Q: Two sequences set the scene. The target is Peptidase P60 from Hyphomicrobiales, possibly one domain of the full protein: MTHHQSEKIGVPQIIEEAMSWQGTPYKHQASCKGAGCDCLGLIRGVYRCFWAEPELPPSYSPDWADAGGEETFANAANRYLQPIEIEHLQAGNVMLFRYRANHPAKHAGILINADRFLHAQHGSGVVLVSLNDWWRRHIAYAFSFPLSLR
The starting design is a 65-residue minibinder: MKELYKETLELFDKAIERAKSDKEREDILAFYEFFISTFPPEGGEGSKKIFKEIIEDLKKELKRQ

Backbone model:
């Protein structure tokens, strides 16, 4: 049954949802607001609020992203998010980070404004931090949530 | 456990302590935050090559300081 829905999902709604995760403890492979999440779990949690999450999310071990050198984070992001140019990053976008050019991207965060992003940090949980020069130099991929797909 | 992980944390501590400016310290802190969030203690065993590369880079930074 289809109901009329006049609302669009926009940047303010994404940011409001993302910020509501602030203070969630770090827990590997988790995606439960307030109880625990890792960096992927934060992105999945925000996505799940507005879009149907895949019935079979990618499974992973504690070191799954390390073992094969594969871009498993970027591959998953390409399936569910819309790739954008890093130069076009805006509030509400997802960033994936890597240490060196020949390494896979293994960390992710959500840009909240021009100067700060939200990510799940081991020890501190979901925190809002400065997107300084170091972080900017280590952005490997950027994505937009699929706005207007509802 | 991860002697490489412990060694890396000790190098971060030294690099942060020896930073010569607020900007240098902020960059090292960002690197540290990336490291602990990307390679948490319970999941770092498959990343020994990456750990060794990070350790090498931190040692070079300490020499520069």
């Amino acid at each position: 049954m289809t109901h009329h829905q006049s609302e669009k999902i926009g940047v303010p709604q994404i940011i409001e949802e993302a910020m509501s995760w602030q203070g969630t403890p770090y827990k590997h492979q988790a995606s439960c607001k307030g109880a625990g999440c890792d960096c992927l779990g934060l992105i999945r949690g925000v996505y799940r609020c507005f879009w149907a999450e895949p019935e079979l999310p990618p499974s992973y071990s504690p070191d799954w992203a390390d073992a094969g050198g594969e871009e498993t984070f970027a591959n998953a992001a390409n399936r569910y998010l819309q790739p954008i140019e890093i130069e076009h990053l805006q509030a509400g976008n997802v960033m994936l980070f890597r240490y060196r050019a020949n390494h896979p991207a293994k960390h992710a965060g959500i840009l909240i404004n021009a100067d700060r992003f939200l990510h799940a940090q081991h020890g501190s949980g979901v925190v809002l931090v400065s997107l300084n020069d170091w972080w900017r130099r280590h952005i490997a991929y950027a994505f937009s949530f699929p706005l207007s797909l509802r | 456990m991860k002697e490489l992980y412990k060694e890396t944390l000790e190098l971060f501590d030294k690099a942060i302590e020896r930073a010569k400016s607020d900007k240098e310290r902020e960059d090292i802190l960002a690197f540290y935050e990336f490291f602990i969030s990307t390679f948490p203690p319970e999941g770092g065993e498959g990343s020994k090559k990456i750990f060794k590369e990070i350790i090498e880079d931190l040692k070079k930074e300490l020499k520069r300081q």
Where do the two meet?

A: The binder's helices 2 and 3 and the loop between them cover a patch rich in aromatic and charged residues. In the target, Phe97, Tyr99, Trp134 and Trp135 offer broad ring surfaces, while Asp66, Arg100, Lys106 and Asp133 bring charge. Binder Phe34 sits amid the rings, Lys23 pairs with target Asp133, and Asp57 pairs with target Arg100. Each effect described here rests on how a structure prediction model scores the interface, so structures and outcomes alike are computed, not measured.

Q: Begin with Phe34, in the middle of helix 2. What does the mutation F34Y do?

A: It is expected to bind about as well as the parent, which stays in place. Phe34 touches the target's Phe97, Arg98, Tyr99, His107, Trp134 and Trp135; Tyr34 keeps all of these except Arg98. Probably the ring matters more here than the added hydroxyl.

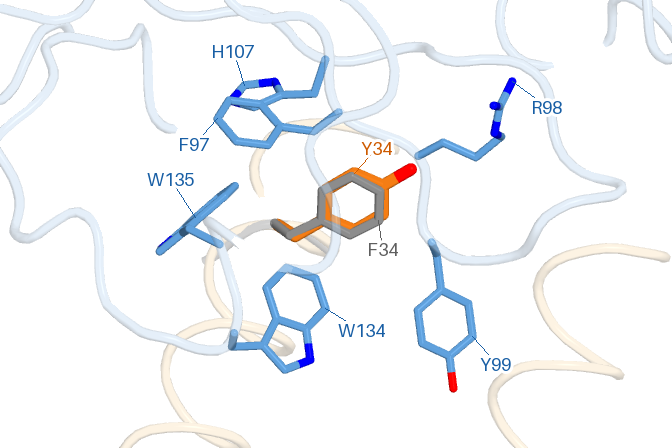
F34Y, with the old side chain in gray, the new one in orange and target residues Phe97, Arg98, Tyr99, His107, Trp134 and Trp135 in blue. In every panel, a dashed line is a polar contact in that particular model; the text follows the consensus of the predictions, so the two can differ.

Q: And F34L, which swaps the ring for a branched aliphatic chain?

A: No real change is predicted, so the parent is kept. Leu34 holds every contact of Phe34 and adds target His138, but the binder shifts. Lys23 loses its salt bridge with Asp133, and the bonds from Glu26 to Asn132 and from Ser37 to His122 go too, while Glu33 gains contacts with His107 and His122. These losses and gains may roughly offset each other.

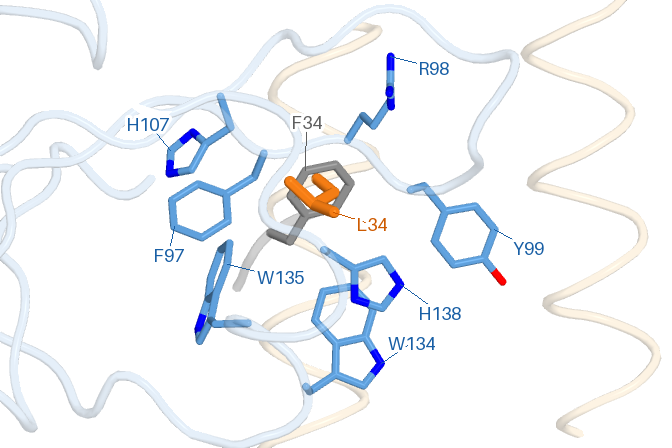
F34L beside target residues Phe97, Arg98, Tyr99, His107, Trp134, Trp135 and His138.

Q: One turn earlier on helix 2, Ala30 rests against the target's Trp134 and Trp135. What about A30L?

A: This variant is expected to be a far weaker binder, and it is dropped. Leu30 touches only Trp134, and the contacts of Lys23 with Asp133, Glu26 with Asn132 and Ser47 with Asp66 all vanish. A likely reason is size: leucine seems too bulky for the space alanine fills.

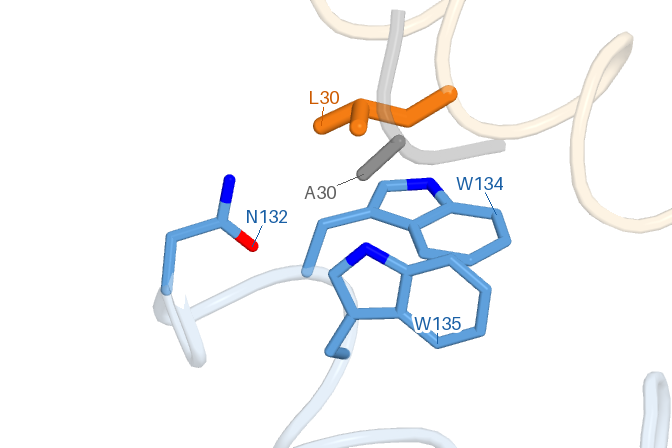
A30L beside target residues Asn132, Trp134 and Trp135.

Q: Glu33, also on helix 2, lies against the target's Gln121. What does E33N do?

A: It is expected to be a stronger binder, and it becomes the new parent. Asn33 still touches Gln121 and now hydrogen-bonds to it. Elsewhere, Ile50 gains contact with Asp66, while Pro41, Ser47 and Glu53 each lose one. Perhaps a short, uncharged amide suits the neutral Gln121 better than a carboxylate does.

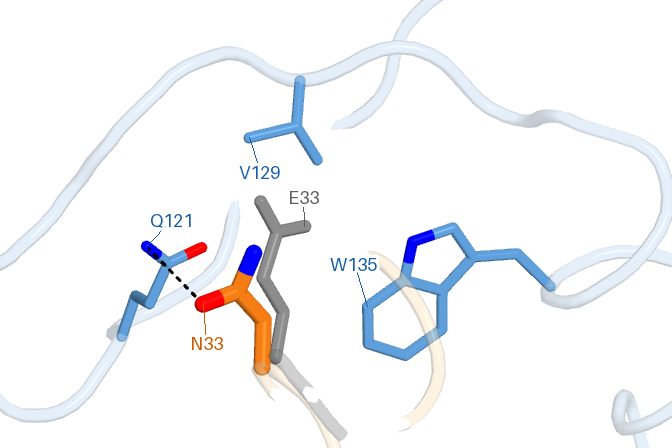
E33N beside target residues Gln121, Val129 and Trp135.

Q: With Asn33 in place, consider Ser37 near the end of helix 2. It bonds through its own backbone to the target's Tyr26 and through its side chain to the backbone of His122. What follows from S37N?

A: A weaker binder is expected, so the parent stands. Asn37 keeps the bond to His122 and touches His107, Gln121 and His122, yet the backbone bond to Tyr26 is gone. Binder Asp27 also ends up near target Asp133, a pairing of like charges. The larger side chain may cost more than its extra contacts return.

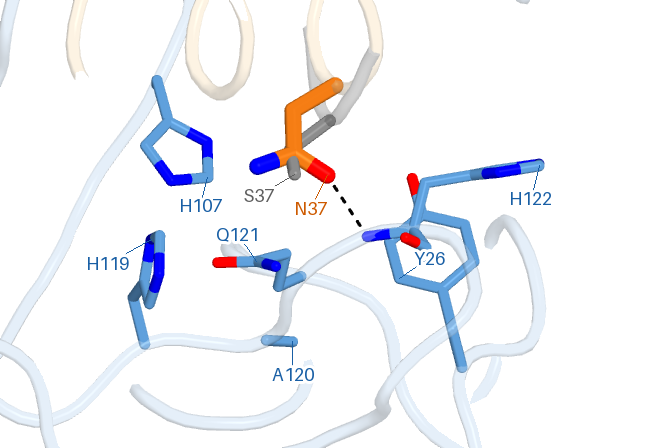
S37N beside target residues Tyr26, His107, His119, Ala120, Gln121 and His122.

Q: Asp27, on the same helix, touches the target's Trp134. What if its charge is removed with D27N?

A: The prediction is a near tie, and the parent remains. Asn27 still meets Trp134 and adds hydrogen bonds to Asn132 and to the backbone of Trp134. Ser47 regains its bond to Asp66, and Lys23 moves away from the like-charged Arg137. The contacts look better, but they don't explain why no gain is predicted.

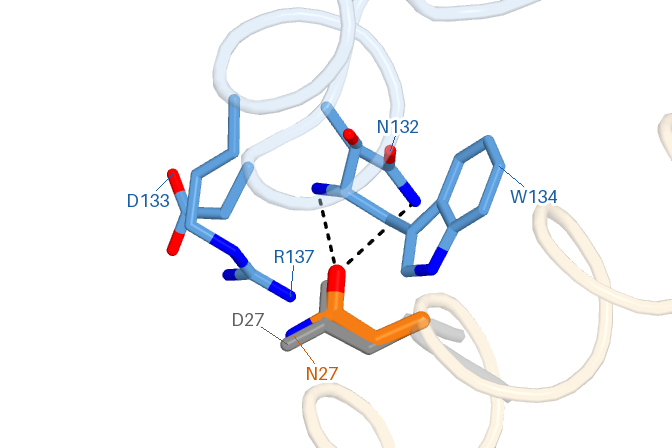
D27N beside target residues Asn132, Asp133, Trp134 and Arg137.

Q: Gly44 lies in the loop between helices 2 and 3, at the margin of the target near Asp63. What about G44V?

A: It is expected to match the parent, which is retained. Gly44 makes only a marginal contact with Asp63, and Val44 has no lasting contact at all. The backbone of Glu53 picks up a hydrogen bond to Tyr99. With so little target nearby, the side chain probably has little to act on.

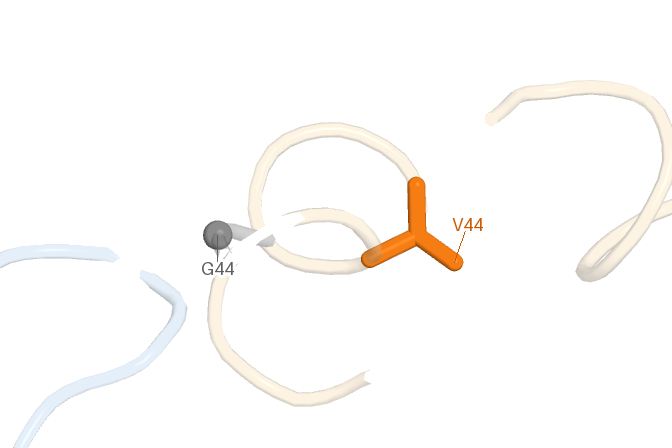
G44V, with the old binder laid onto the new pose and no target residue close enough to be drawn.

Q: Return to Ala30. Does an aromatic side chain, A30Y, sit well between the two tryptophans?

A: This variant is expected to be a much weaker binder, and it isn't adopted. Tyr30 touches Trp134 and Trp135 and adds Asn132, but the Glu26 bond to Asn132 disappears, as does the Ile50 contact with Asp66. As with leucine, bulk is the likely problem, since even a ring that keeps both tryptophan contacts fares badly.

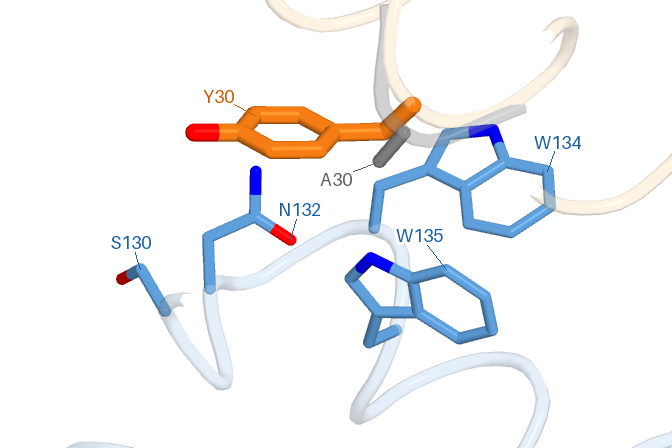
A30Y beside target residues Ser130, Asn132, Trp134 and Trp135.

Q: F34Y can also be tried in the parent that carries Asn33. What happens there?

A: Again, predicted binding is about level, and the parent keeps phenylalanine. Tyr34 gives up only the contact with Arg98 and holds Phe97, Tyr99, His107, Trp134 and Trp135. The site appears to accept either ring.

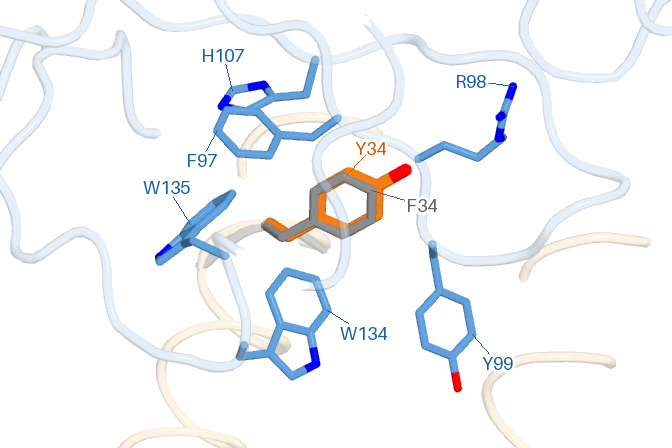
F34Y in the Asn33 parent, beside target residues Phe97, Arg98, Tyr99, His107, Trp134 and Trp135.

Q: Glu26, toward the start of helix 2, bonds to the target's Asn132. What does E26T change?

A: Almost nothing in expected binding, so it isn't carried forward. The bond to Asn132 comes from the binder's backbone, and Thr26 still makes it. Ile50 loses its contact with Asp66. The side chain at 26 seems to matter little, because the backbone does the work.

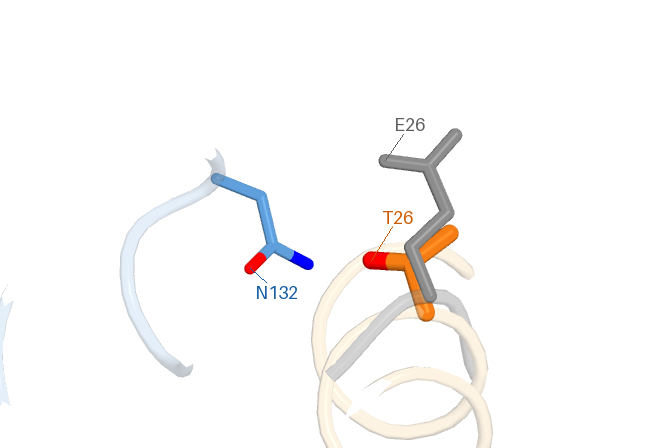
E26T beside target residue Asn132.

Q: Pro40, in the loop after helix 2, rests on the target's Pro62. What about P40F?

A: Expected binding is much the same, and the parent is unchanged. Phe40 leaves Pro62 and lies against Tyr26 and His122 instead. It trades one set of contacts for another, with no clear predicted benefit from the added aromatic surface.

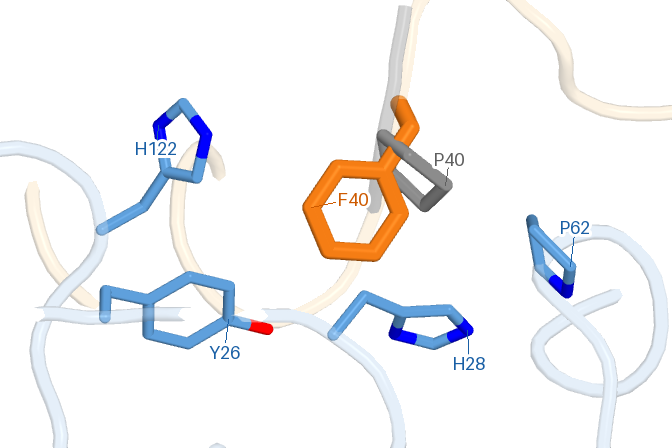
P40F beside target residues Tyr26, His28, Pro62 and His122.

Q: On helix 3, Glu53 hydrogen-bonds to the target's His103. Does shortening it, E53D, matter?

A: Not noticeably: the variant is predicted to bind on a par with the parent, which stays. Asp53 keeps the bond to His103 and gains a salt bridge with Arg100. Ser47 gains a bond to Asp66, while Ile50 loses its contact there. Either acid can evidently serve beside these residues.

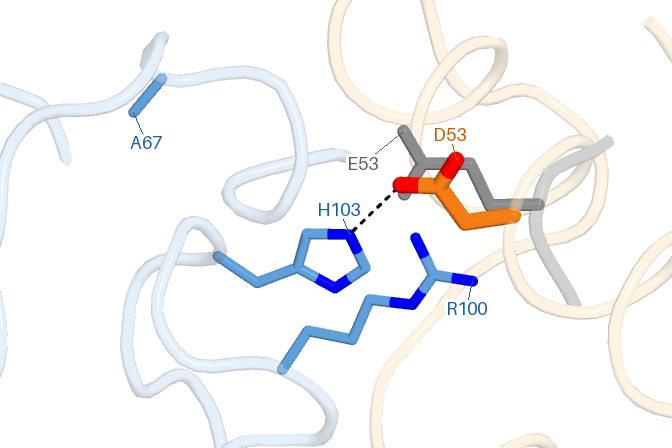
E53D beside target residues Ala67, Arg100 and His103.

Q: Thr38, at the end of helix 2, touches the target's Lys106. What does T38N do?

A: It is expected to bind about equally well, and the parent holds. Asn38 adds a backbone bond to Lys106 and a hydrogen bond to His107, and Gly44 and Ser47 gain bonds to Asp63 and Asp66. Against that, Asp27 comes near the like-charged Asp133, which may offset part of the gain.

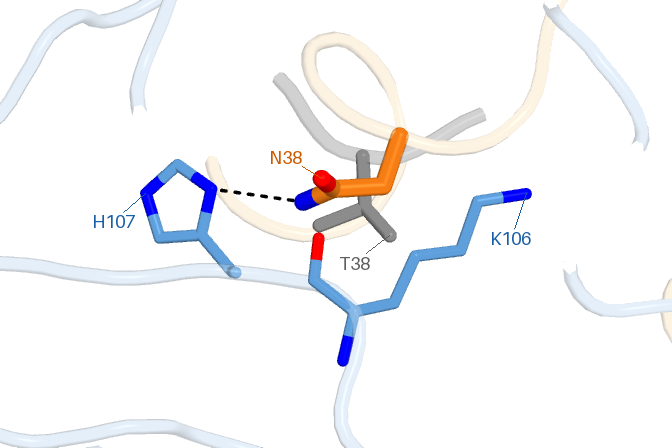
T38N beside target residues Lys106 and His107.

Q: Ile36, on helix 2, lies against the target's His122. What if it becomes charged, with I36R?

A: Little difference is expected, and isoleucine stays. Arg36 still touches His122, though Asn33 loses its hydrogen bond to Gln121. The position seems to tolerate either a greasy or a charged side chain.

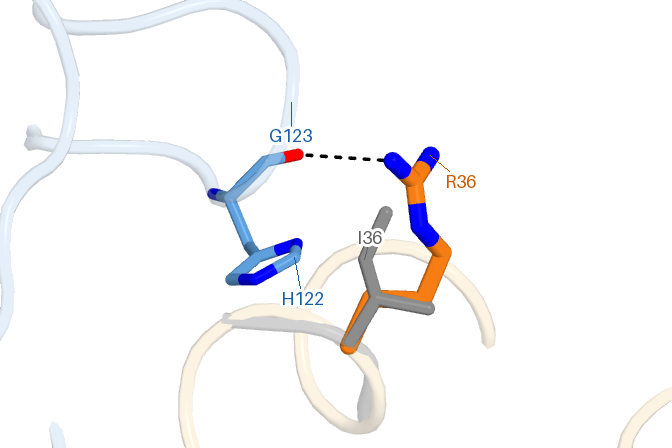
I36R beside target residues His122 and Gly123.

Q: Position 40 once more, this time with P40R?

A: This one is expected to be a stronger binder, and it becomes the new parent, now carrying both Asn33 and Arg40. Arg40 moves from Pro62 to His28, while Ile50 loses its contact with Asp66. A long, charged side chain may suit this polar edge, but one contact swapped for another doesn't fully explain the gain.

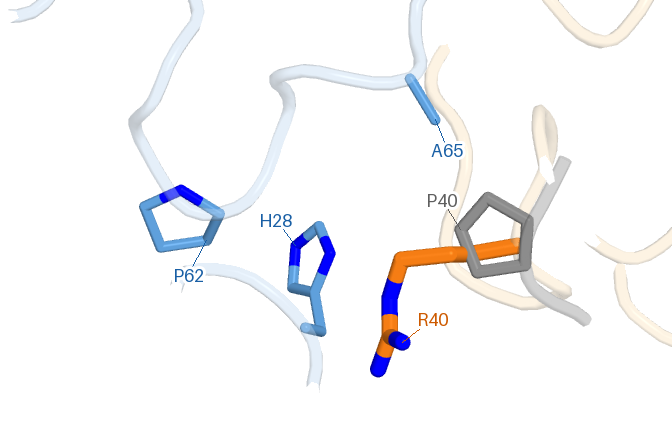
P40R beside target residues His28, Pro62 and Ala65.

Q: Gly46, at the start of helix 3, bonds through its backbone to the target's Asp66. What about G46F?

A: The forecast is no meaningful change, so glycine remains. Phe46 gives up that bond and covers Gly68, Gly69 and Pro104. Gly44 takes over a backbone bond to Asp66, and Glu53 gains contact with Arg100. The new surface contact may simply make up for the lost bond.

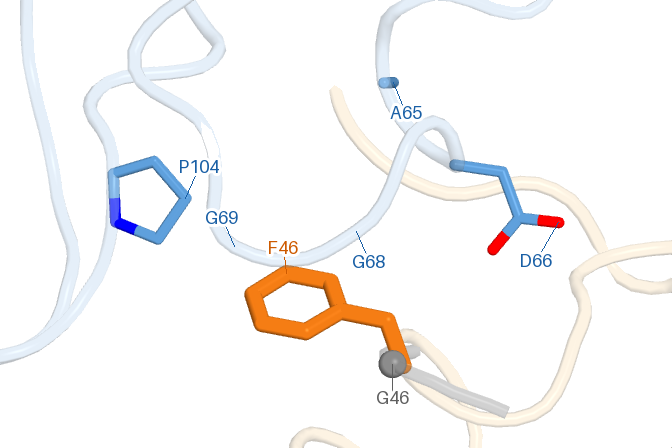
G46F beside target residues Ala65, Asp66, Gly68, Gly69 and Pro104.

Q: How does S37N behave now that Arg40 is present?

A: It is expected to be a weaker binder here too, and serine is kept. Asn37 bonds to His107, Gln121 and the backbones of Ala120 and His122, but Ser37's backbone bond to Tyr26 is lost again. Arg40 switches from His28 to Tyr26. More hydrogen bonds don't rescue the variant, so the larger side chain is again a plausible cause.

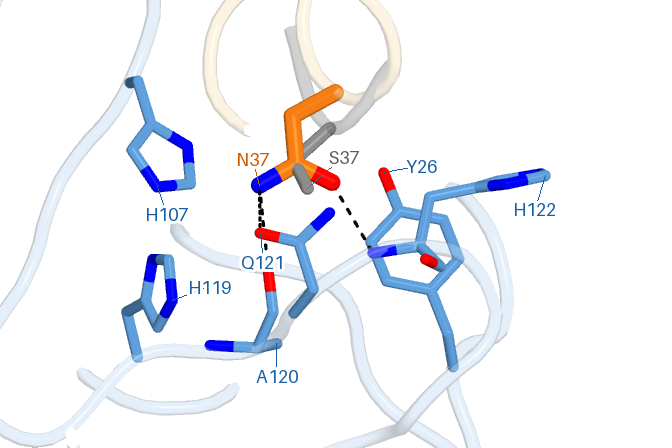
S37N in the Arg40 parent, beside target residues Tyr26, His107, His119, Ala120, Gln121 and His122.

Q: Ile54, on helix 3, faces the target's Tyr99. Does ring against ring, I54Y, help?

A: No, a weaker binder is expected, and the parent stands. Tyr54 still touches Tyr99, but Asp27 loses its hydrogen bond to Asn132. The contacts explain little of the drop; the larger, more polar side chain may fit less well.

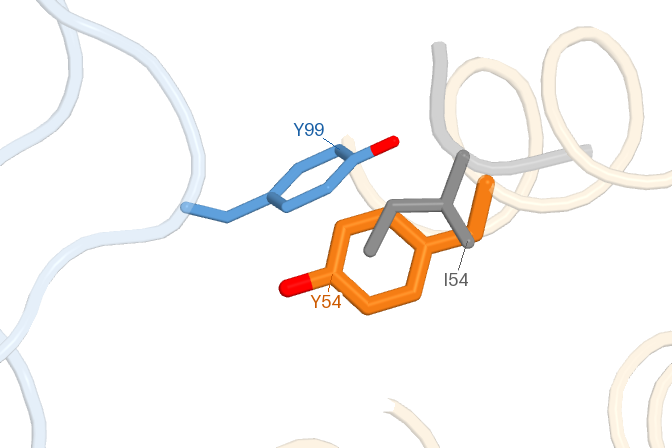
I54Y beside target residue Tyr99.

Q: Which design comes out best?

A: The parent with E33N and P40R, which is expected to be a stronger binder than the starting design: MKELYKETLELFDKAIERAKSDKEREDILAFYNFFISTFRPEGGEGSKKIFKEIIEDLKKELKRQ

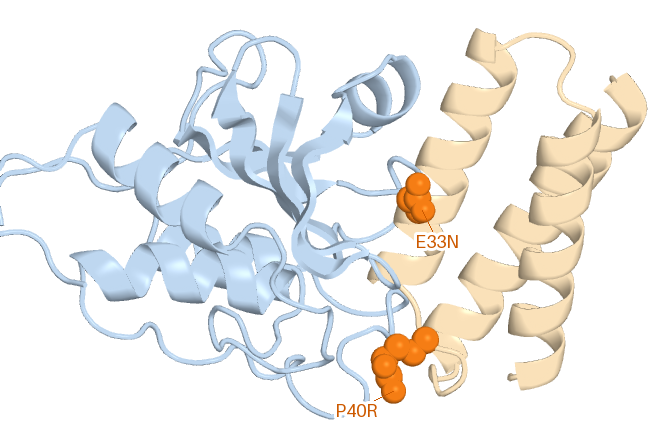
The whole final complex, with the target in pale blue, the binder in pale orange and the side chains that differ from the start as orange spheres.

Q: What, then, does this target want from a binder?

A: The predictions favor a helix that lies close to Trp134 and Trp135, with a small residue at 30: both leucine and tyrosine are costly there. Position 34 wants a large, mostly nonpolar side chain to fill the space among Phe97, Tyr99, His107 and the tryptophans, and phenylalanine, tyrosine and leucine all serve. Position 37 favors compact serine over asparagine, and 54 favors isoleucine over tyrosine.

Near Gln121, asparagine at 33 is preferred to glutamate, although its hydrogen bond there is absent from the final model. At 40, arginine is favored, whereas phenylalanine gives no gain over proline. An acid at 53 suits Arg100 and His103, with either length accepted. Lys23 and Asp57 complement Asp133 and Arg100 in charge, but neither was varied, so their importance is only inferred.

Avoid bulk where the helix runs close to the target, and don't judge a mutation by counting contacts: asparagine at 37 adds several and is still predicted to weaken binding.